The target is 8-oxo-dGTP diphosphatase from Planctomycetota.

Target sequence: MTVHGAIAVVRRGGKILIAKRPAGKHLAGYWEFPGGAVEPGETAEEAVKRELREETGLEIEITGRADPIDWDYGHKQVHLDVFICEAPGTDEPRALGGEEVRWVSPAGLKEHEFPPANAALVRSLSAE

Starting nanobody, numbered sequentially along the chain: QVQLVESGGGLVQAGGSLRLSCAASGRTFSRYTMGWFRQAPGKEREFVAAINRSGSSSYYADSVKGRFTISRDNAKNTVYLQMNSLKPEDTAVYYCAASSSPYIEIYPRYYDYWGQGTQVTVSS

Modelled complex:
């Protein structure tokens, strides 16, 4: 079973938006990039914009792409499209879908635990 | 820093093909994401295509998908744009650009180095 998802690397003022996974879920306490599953009838671009609105209240502009993440969890495979984005306004994100959202510098990413599937992306972003 | 020089532009009839080249010199070419942009008279410079550092991944503007192919040869420090099925709307100055960003960028503001451009004219 392959799950199709979309996540965003949202940039503002030299920082990157990250979210803390909810308690009680797989990999609780880990950080992740906002996003979610692509629903039937929508594109990955539409999904990531919808998820950002639902989870944080932010409107985003897609400005680029990183390599997708393909990961085998054993019982399922995941394909994540990864969008590079800006959040052009000044409104603060809200933690509408989870425990916490946070703006971190690229260097600060190393101080947060991410699931193994995100390791290559985190290395790329923090190497700036 | 890197210097970029485009070549391969010219006059071609609609439906024809051209291959643009962009030769890079200076610092290590393989550390740059590369892009092609174009600018028609009186318009802003627009995204055409981009390719990541290794050449494993590329992205295209909707207006050129299926007709244009970006590629790179890191051993020759060169990026290419193969343009097939050309239309009069493709008439523009084409610019090669390099970005230190580790991922594909679609806006000119994320590209640090630019070539001088090469004219492509597609006659009907």
């Amino acid at each position: 079973m392959t799950v199709h998802g979309a996540i965003a690397v949202v940039r503002r003022g030299g920082k990157i938006l990250i979210a803390k996974r909810p308690a009680g879920k797989h990999l609780a306490g880990y950080w992740e990039f906002p996003g979610g599953a692509v629903e039937p009838g929508e594109t990955a671009e539409e999904a990531v914009k919808r998820e950002l609105r639902e989870e944080t209240g932010l409107e985003i502009e897609i400005t680029g792409r990183a390599d997708p993440i393909d990961w085998d969890y054993g019982h399922k495979q995941v394909h994540l499209d990864v969008f590079i984005c800006e959040a052009p306004g000044t409104d603060e994100p809200r933690a509408l879908g989870g425990e916490e959202v946070r703006w971190v510098s690229p260097a600060g990413l190393k101080e947060h635990e991410f699931p193994p599937a995100n390791a290559a992306l985190v290395r790329s972003l923090s190497a700036e | 820093q890197v210097q970029l020089v485009e070549s391969g532009g010219g006059l071609v009839q609609a439906g024809g093909s051209l291959r643009l080249s962009c030769a890079a010199s200076g610092r290590t070419f393989s550390r740059y994401t590369m892009g092609w942009f174009r600018q028609a008279p009186g318009k802003e410079r627009e995204f055409v295509a981009a390719i990541n550092r290794s050449g494993s991944s590329s992205y295209y503007a909707d207006s050129v998908k299926g007709r244009f192919t970006i590629s790179r040869d890191n051993a020759k420090n060169t990026v290419y744009l193969q343009m097939n099925s050309l239309k009069p709307e493709d008439t523009a100055v084409y610019y090669c650009a390099a970005s230190s960003s580790p991922y594909i960028e679609i806006y000119p503001r994320y590209y640090d180095y630019w070539g001088q451009g090469t004219q492509v004219t597609v006659s009907s």

All structures here are computed rather than measured, so every effect on binding is a prediction.

## Variant 1

The nanobody's CDR3 receives Ile104→Leu + Ile106→Leu + Tyr107→Phe. Ile104 and Ile106 form backbone-to-backbone hydrogen bonds with target Arg65 and Thr63, respectively, and both Ile106 and Tyr107 rest against Thr63.

Computed binding is essentially unchanged, and the starting design remains the parent sequence. The old contacts persist, while Leu104 adds packing on target Arg65 and Leu106 on Gly64. Binder Tyr103 reaches target Glu128, and binder Arg109 forms a salt bridge with Glu86. These conservative swaps probably matter little because they preserve the main-chain pairing.

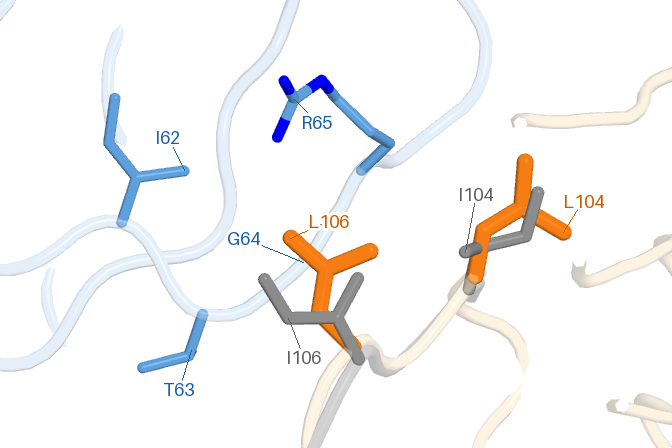
Ile104→Leu and Ile106→Leu beside target Thr63, Gly64 and Arg65, with old side chains in gray, new ones in orange and target residues in blue. Here and below, any dashes link polar atoms that lie close in one sampled model; the text follows the consensus of the predictions, so the two can differ.

## Variant 2

Tyr103→Asp replaces a CDR3 ring that lies against target Ala66, Ile84 and Leu125.

The modelled interface deteriorates sharply, and the swap is dropped. No reliable pose emerges. A short, charged side chain is likely unable to cover this nonpolar patch, and would be costly to bury there.

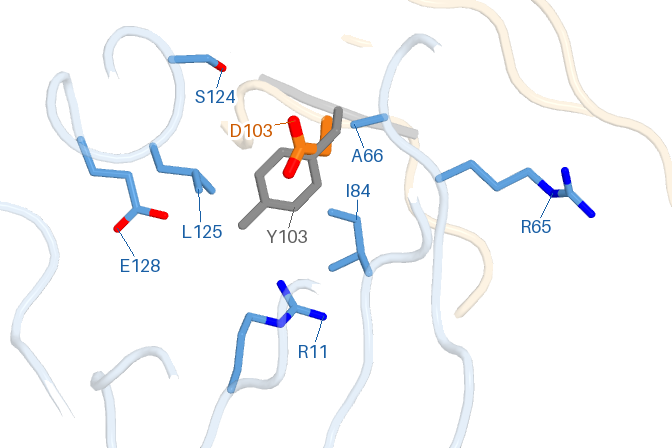
Tyr103→Asp overlaid on the parent's pose, near target Ala66, Ile84 and Leu125.

## Variant 3

Ile104→Val shortens a CDR3 residue whose contact is its main-chain hydrogen bond to target Arg65.

The variant is a better predicted binder and becomes the parent sequence. Val104 keeps that bond while its neighbors adjust: Tyr103 touches target Arg11, Glu105 hydrogen-bonds to Thr63, and Ile106 shifts its packing from Thr63 to Gly64. Valine suits an extended backbone, and its smaller size may let the loop settle against the target strand.

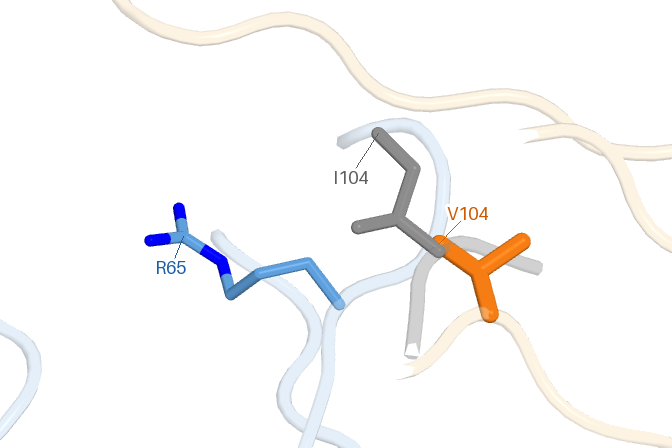
Ile104→Val beside target Arg65.

## Variant 4

Tyr107→Trp enlarges a CDR3 ring that leans on target Thr63.

This variant scores far below the parent sequence and is set aside. Its placement on the target is uncertain. Since phenylalanine is tolerated in variant 1, the bulk or shape of the indole is a likelier problem than loss of the hydroxyl.

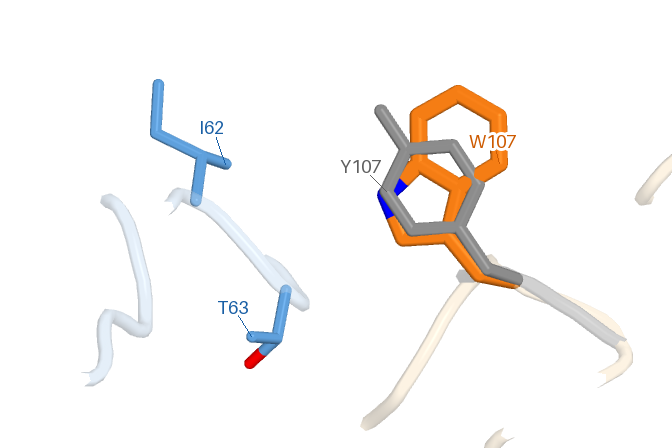
Tyr107→Trp superimposed on the parent's pose, beside target Ile62 and Thr63.

## Variant 5

In CDR2, Arg53→Tyr alters a residue that only grazes target Glu128.

Computed binding goes down steeply, so Arg53 stays. The complex has no dependable model, and so faint a contact does not explain the loss. Longer-range attraction between arginine and the acidic target residue is one possibility.

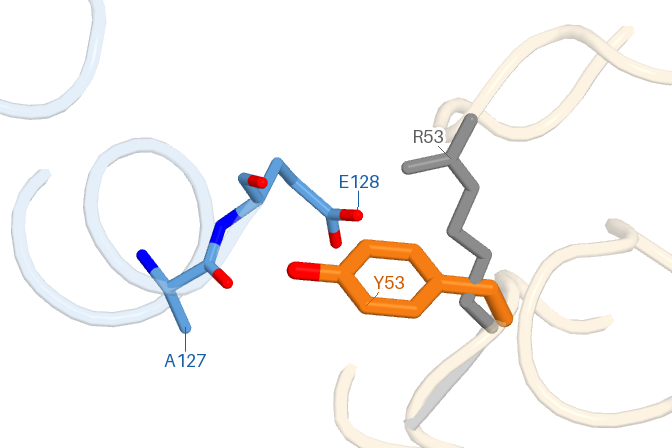
Arg53→Tyr placed on the parent's pose, near target Ala127 and Glu128.

## Variant 6

Ser56→Ala + Ser101→Asn + Tyr110→Arg spans CDR2 and CDR3. Ser56 brushes target Ser124, Ser101 hydrogen-bonds to Arg11, and Tyr110 sits against Thr63.

The result is a much poorer predicted binder, and none of the swaps is kept. No clear binding mode is found. Disturbing the serine's hydrogen bond or removing the ring could each contribute, but their effects cannot be separated.

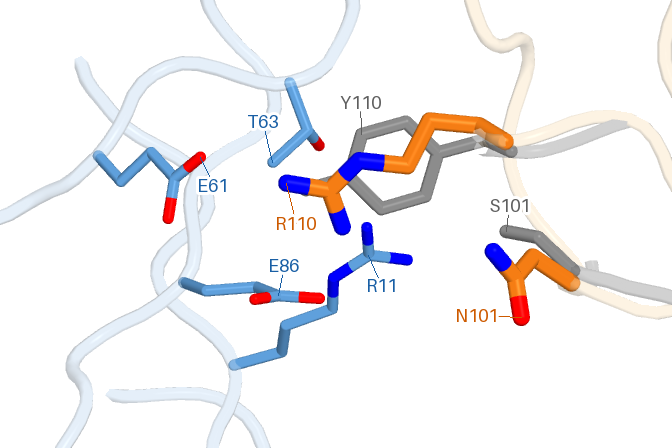
Ser101→Asn and Tyr110→Arg overlaid on the parent's pose, with target Arg11, Thr63 and Glu86.

## Variant 7

Tyr110→Trp exchanges the CDR3 ring on target Thr63 for a larger one.

The modelled interface deteriorates severely, and Tyr110 is retained. The nanobody no longer docks convincingly. Aromatic character alone appears insufficient here, and tyrosine's size or hydroxyl may be needed to seat the loop.

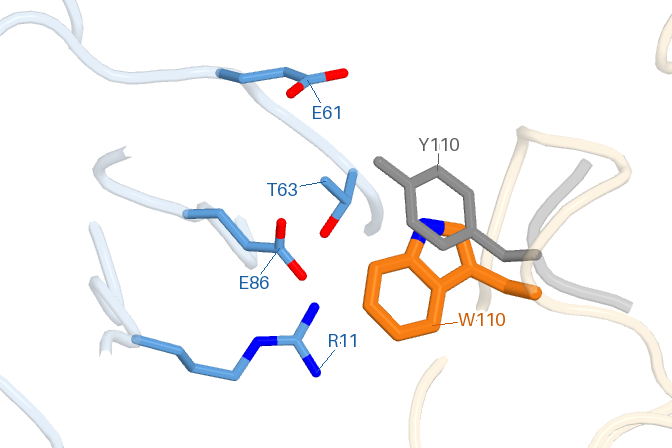
Tyr110→Trp near target Glu61, Thr63 and Glu86.

## Variant 8

Ser57→Asn + Ser101→Arg + Tyr110→Lys again involves both loops. Ser57 lightly touches target Ala66 and Asp67, Ser101 bonds to Arg11, and Tyr110 contacts Thr63.

The combination scores far below the parent sequence and is discarded. No trustworthy pose is obtained. Arg101 might repel target Arg11, and lysine lacks tyrosine's flat packing face, but no single swap can be blamed.

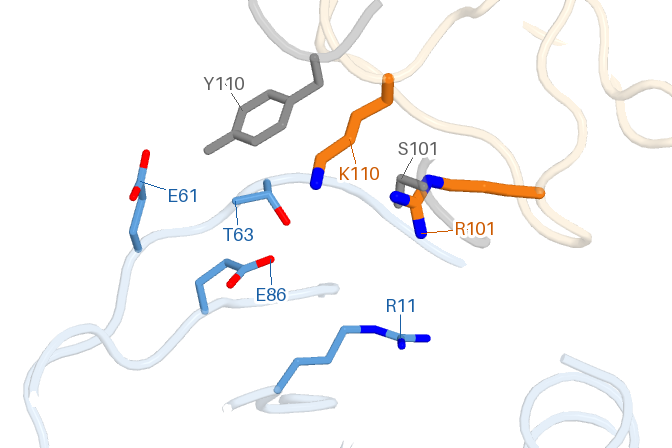
Ser101→Arg and Tyr110→Lys with target Arg11, Glu61, Thr63 and Glu86.

## Variant 9

Glu105→Tyr replaces a CDR3 residue that forms a salt bridge with target Arg11 and a hydrogen bond with Thr63.

Computed binding goes up markedly, making this the new parent sequence. The pose shifts, and Tyr105 lies against target Thr63 and Ile84. Binder Asn52 gains a hydrogen bond to Asp67, while Tyr103 gains one to Ser124 and packs against Ala66. Lost are the Tyr59 hydrogen bond to target Arg65, the Tyr103 contact with Arg11 and the Ile106 contact with Gly64. Covering nonpolar strand surface with a ring seems to be worth more than the salt bridge, although the repositioning may share the credit.

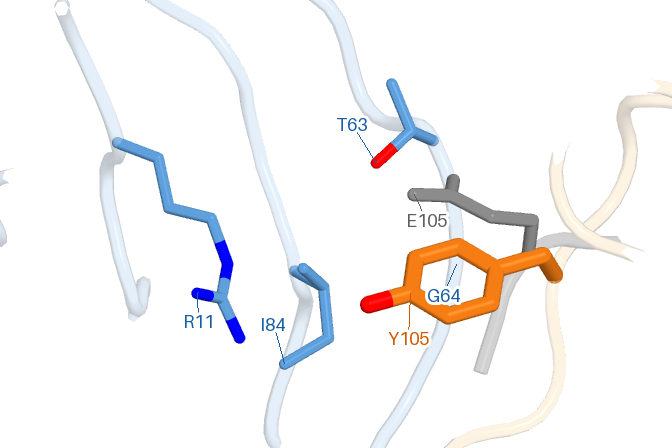
Glu105→Tyr among target Arg11, Thr63, Gly64 and Ile84.

## Variant 10

Tyr59→Val + Ser101→Arg + Tyr110→His changes one CDR2 and two CDR3 positions. Tyr59 rests on target Arg65 and Tyr110 on Thr63, whereas Ser101 now has no stable partner on the target.

This is a far poorer predicted binder, and the parent sequence stands. Its pose is unresolved. Shrinking two packing residues at once is a plausible cause, though the added arginine may also interfere.

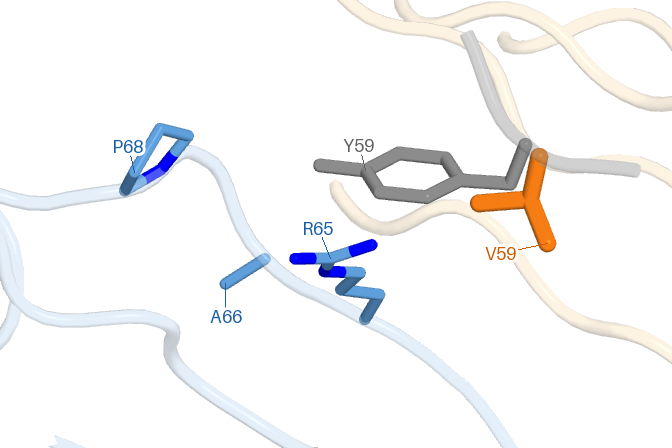
Tyr59→Val near target Arg65, Ala66 and Pro68.

## Variant 11

Ser101→Pro + Arg109→Ser + Tyr110→Lys lies entirely in CDR3. Ser101 makes no lasting target contact, Arg109 skims target Thr63, and Tyr110 packs against it.

Computed binding goes down sharply, and the swaps are abandoned. No credible complex forms. Every replacement of Tyr110 so far accompanies a large loss, although here proline could also distort the loop.

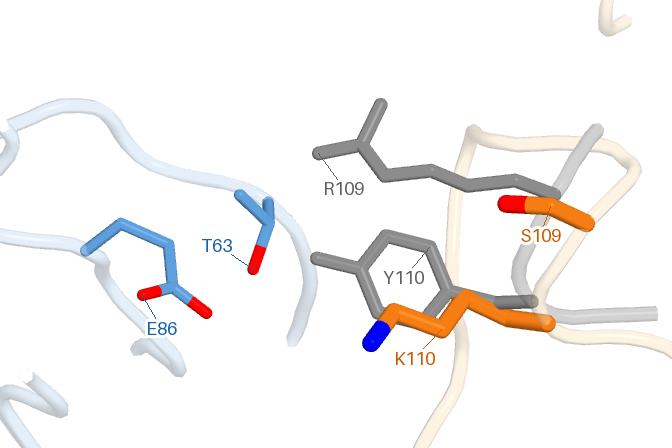
Arg109→Ser and Tyr110→Lys near target Thr63 and Glu86.

## Variant 12

Pro102→Ser changes a CDR3 residue in marginal contact with target Ser124.

The variant scores below the parent sequence, so proline stays. Ser102 only brushes target Ser124 and Glu128. Binder Tyr105 gains a hydrogen bond to Arg11, while Tyr107 loses its packing on Glu61. Proline's restricted backbone may help hold the neighboring rings in place.

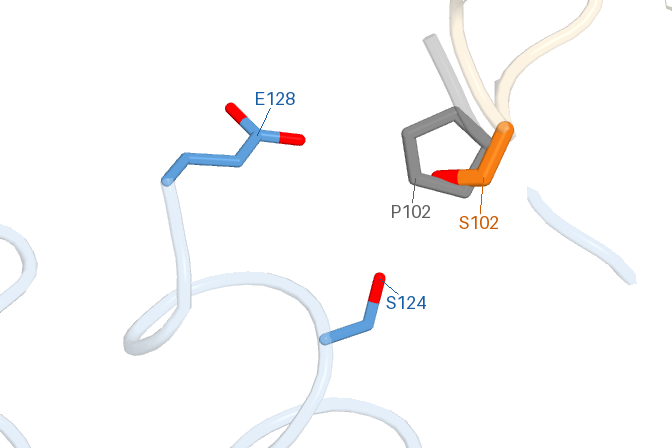
Pro102→Ser beside target Ser124 and Glu128.

## Variant 13

Ser101→Ala removes a CDR3 hydroxyl that has no consistent contact with the target.

The modelled interface deteriorates, and the swap is not kept. Ala101 also lacks a steady partner, and binder Tyr103 actually gains a hydrogen bond to target Glu128. The contacts leave the decline unexplained, though the hydroxyl might support the loop's shape.

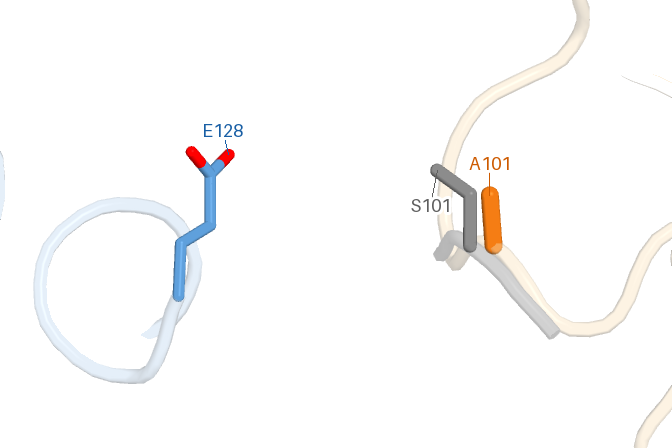
Ser101→Ala near target Glu128.

## Variant 14

Val104→Asn puts a polar amide on the CDR3 residue whose backbone pairs with target Arg65.

Computed binding goes down heavily, and valine remains. The pose cannot be assigned with confidence. Asparagine favors extended structure less than valine, isoleucine or leucine does, and its amide may compete for main-chain hydrogen bonds.

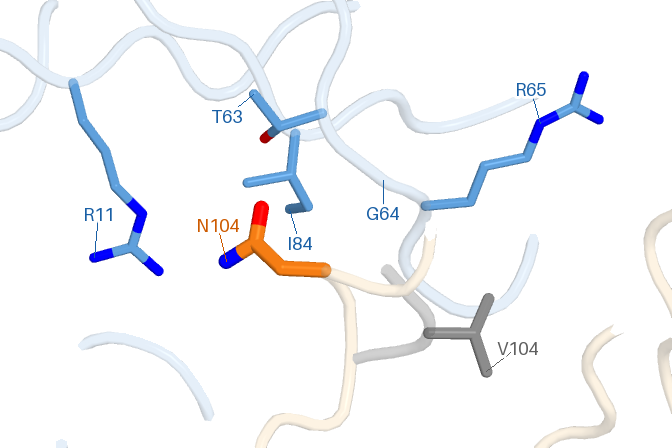
Val104→Asn laid onto the parent's pose, near target Thr63, Gly64 and Arg65.

## Variant 15

Pro102→Ile places a branched hydrocarbon where the CDR3 proline grazes target Ser124.

The variant is a poorer predicted binder and is dropped. Ile102 makes the same minimal contact. With both a polar and a nonpolar replacement falling short, proline's value probably lies in its backbone geometry.

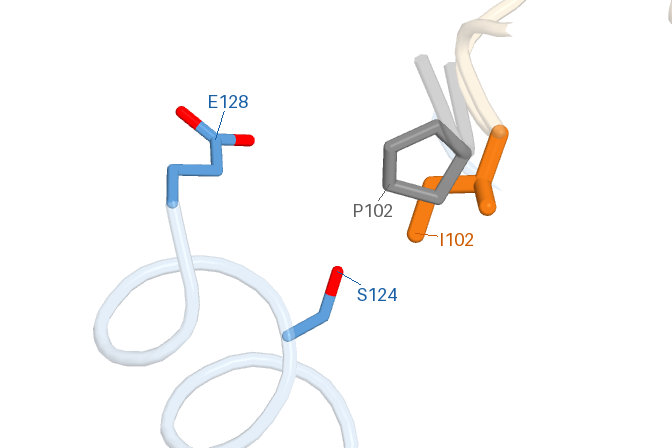
Pro102→Ile beside target Ser124 and Glu128.

## Variant 16

Tyr107→Arg replaces a CDR3 ring that now packs against target Glu61 and Thr63 and hydrogen-bonds to Glu61.

It scores below the parent sequence, which is retained. Arg107 forms a salt bridge with Glu61 but gives up the packing. Binder Arg109 adds a salt bridge and Tyr110 a hydrogen bond, both to target Glu86. These polar gains, probably weakened by water, apparently do not make up for a well-fitted ring.

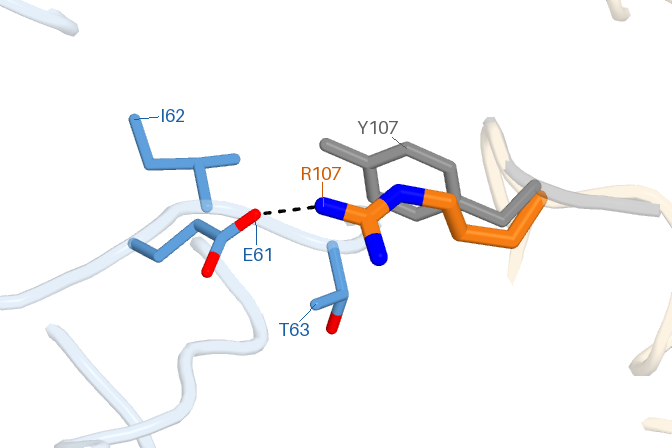
Tyr107→Arg beside target Glu61, Ile62 and Thr63.

## Variant 17

Ser57→Asn + Tyr103→Phe + Val104→Met combines CDR2 and CDR3 swaps. Ser57 just reaches target Pro68, and Val104 pairs with the Arg65 backbone. Tyr103 covers target Ala66, Ile84 and Leu125, and hydrogen-bonds to Ser124 and the Leu125 backbone.

The modelled interface improves, and all three swaps enter the parent sequence. Asn57 packs against Pro68. Phe103 loses the hydrogen bonds but keeps the nonpolar patch and also packs against Ser124 and Glu128. Met104 retains the backbone bond and lays its side chain on Arg65. New hydrogen bonds link binder Ser58 to target Arg65 through the backbone, Ser101 to Glu128, and Tyr105 to Arg11. Broader packing may explain the gain, but no swap can be credited alone.

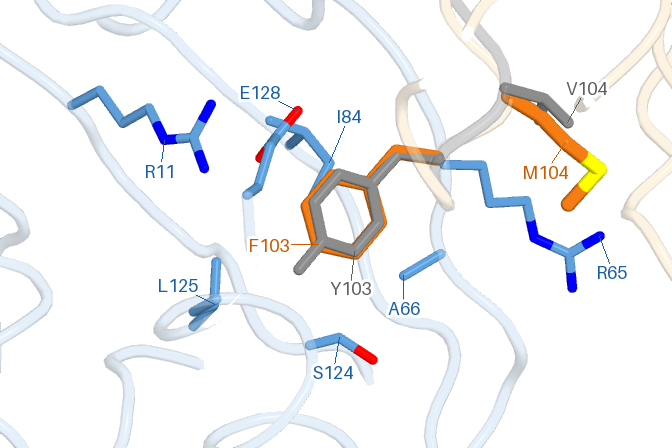
Tyr103→Phe and Val104→Met with target Arg65, Ala66, Ile84, Ser124, Leu125 and Glu128.

## Variant 18

Phe103→Met substitutes a flexible chain for the CDR3 ring against target Ala66, Ile84, Ser124, Leu125 and Glu128.

Computed binding goes down, so phenylalanine is kept. Met103 retains all these contacts except Glu128. Binder Tyr59 gains packing on target Gly64, but the Ser58 bond to Arg65 and the Tyr107 packing on Glu61 disappear. A rigid ring likely fills this site better than a chain that is merely hydrophobic.

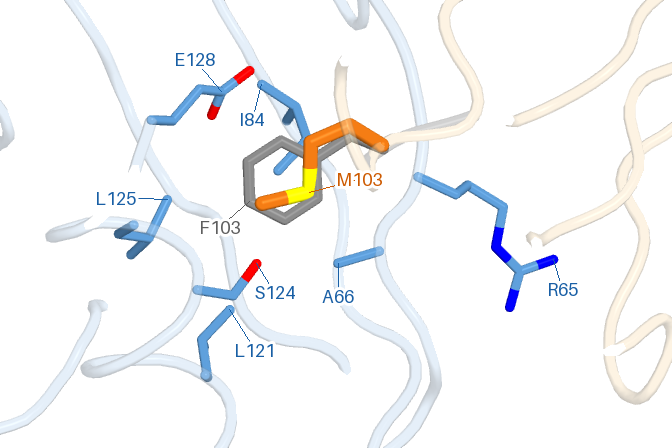
Phe103→Met among target Ala66, Ile84, Ser124, Leu125 and Glu128.

## Final design and target preferences

Variant 17 is the best design overall, with a confidently modelled interface and far better predicted binding than the start. It carries Ser57→Asn + Tyr103→Phe + Ile104→Met + Glu105→Tyr, with position 104 changed by way of valine.

Final sequence: QVQLVESGGGLVQAGGSLRLSCAASGRTFSRYTMGWFRQAPGKEREFVAAINRSGSNSYYADSVKGRFTISRDNAKNTVYLQMNSLKPEDTAVYYCAASSSPFMYIYPRYYDYWGQGTQVTVSS

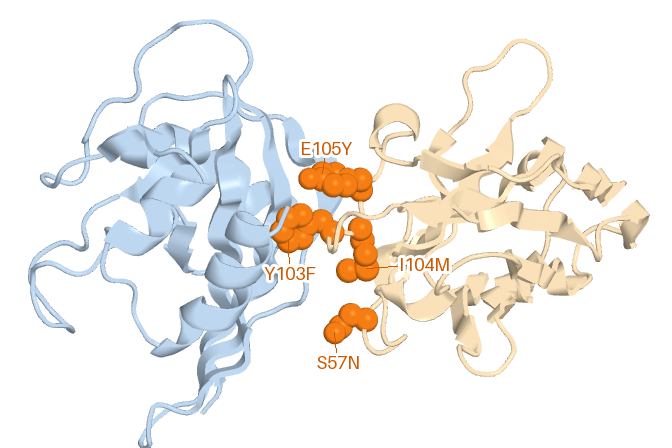
The final complex, with the target in pale blue, the nanobody in pale orange and side chains that differ from the start as orange spheres.

The predictions favor a CDR3 that pairs with the target strand, through backbone hydrogen bonds from binder positions 104 and 106 to Arg65 and Thr63, and surrounds that pairing with aromatic rings. Position 103 suits phenylalanine or tyrosine on the target's Ala66, Ile84 and Leu125 patch. Position 104 suits a nonpolar residue such as valine or methionine. Tyrosine at 105, over target Thr63 and Ile84, gives the largest predicted gain, and Tyr107 and Tyr110 complete the cover around Thr63.

In CDR2, the final model places Asn52 against target Asp67, Asn57 against Pro68, and Tyr59 against Glu45, Arg65 and Phe83. Binder Arg53, Ser101 and Pro102 are best retained, even though they barely engage the target when swapped singly.

The predictions disfavor aspartate or methionine at 103, asparagine at 104, and tryptophan at 107 or 110. At both 105 and 107, they favor a tyrosine that packs on the target over a charged side chain that forms a salt bridge.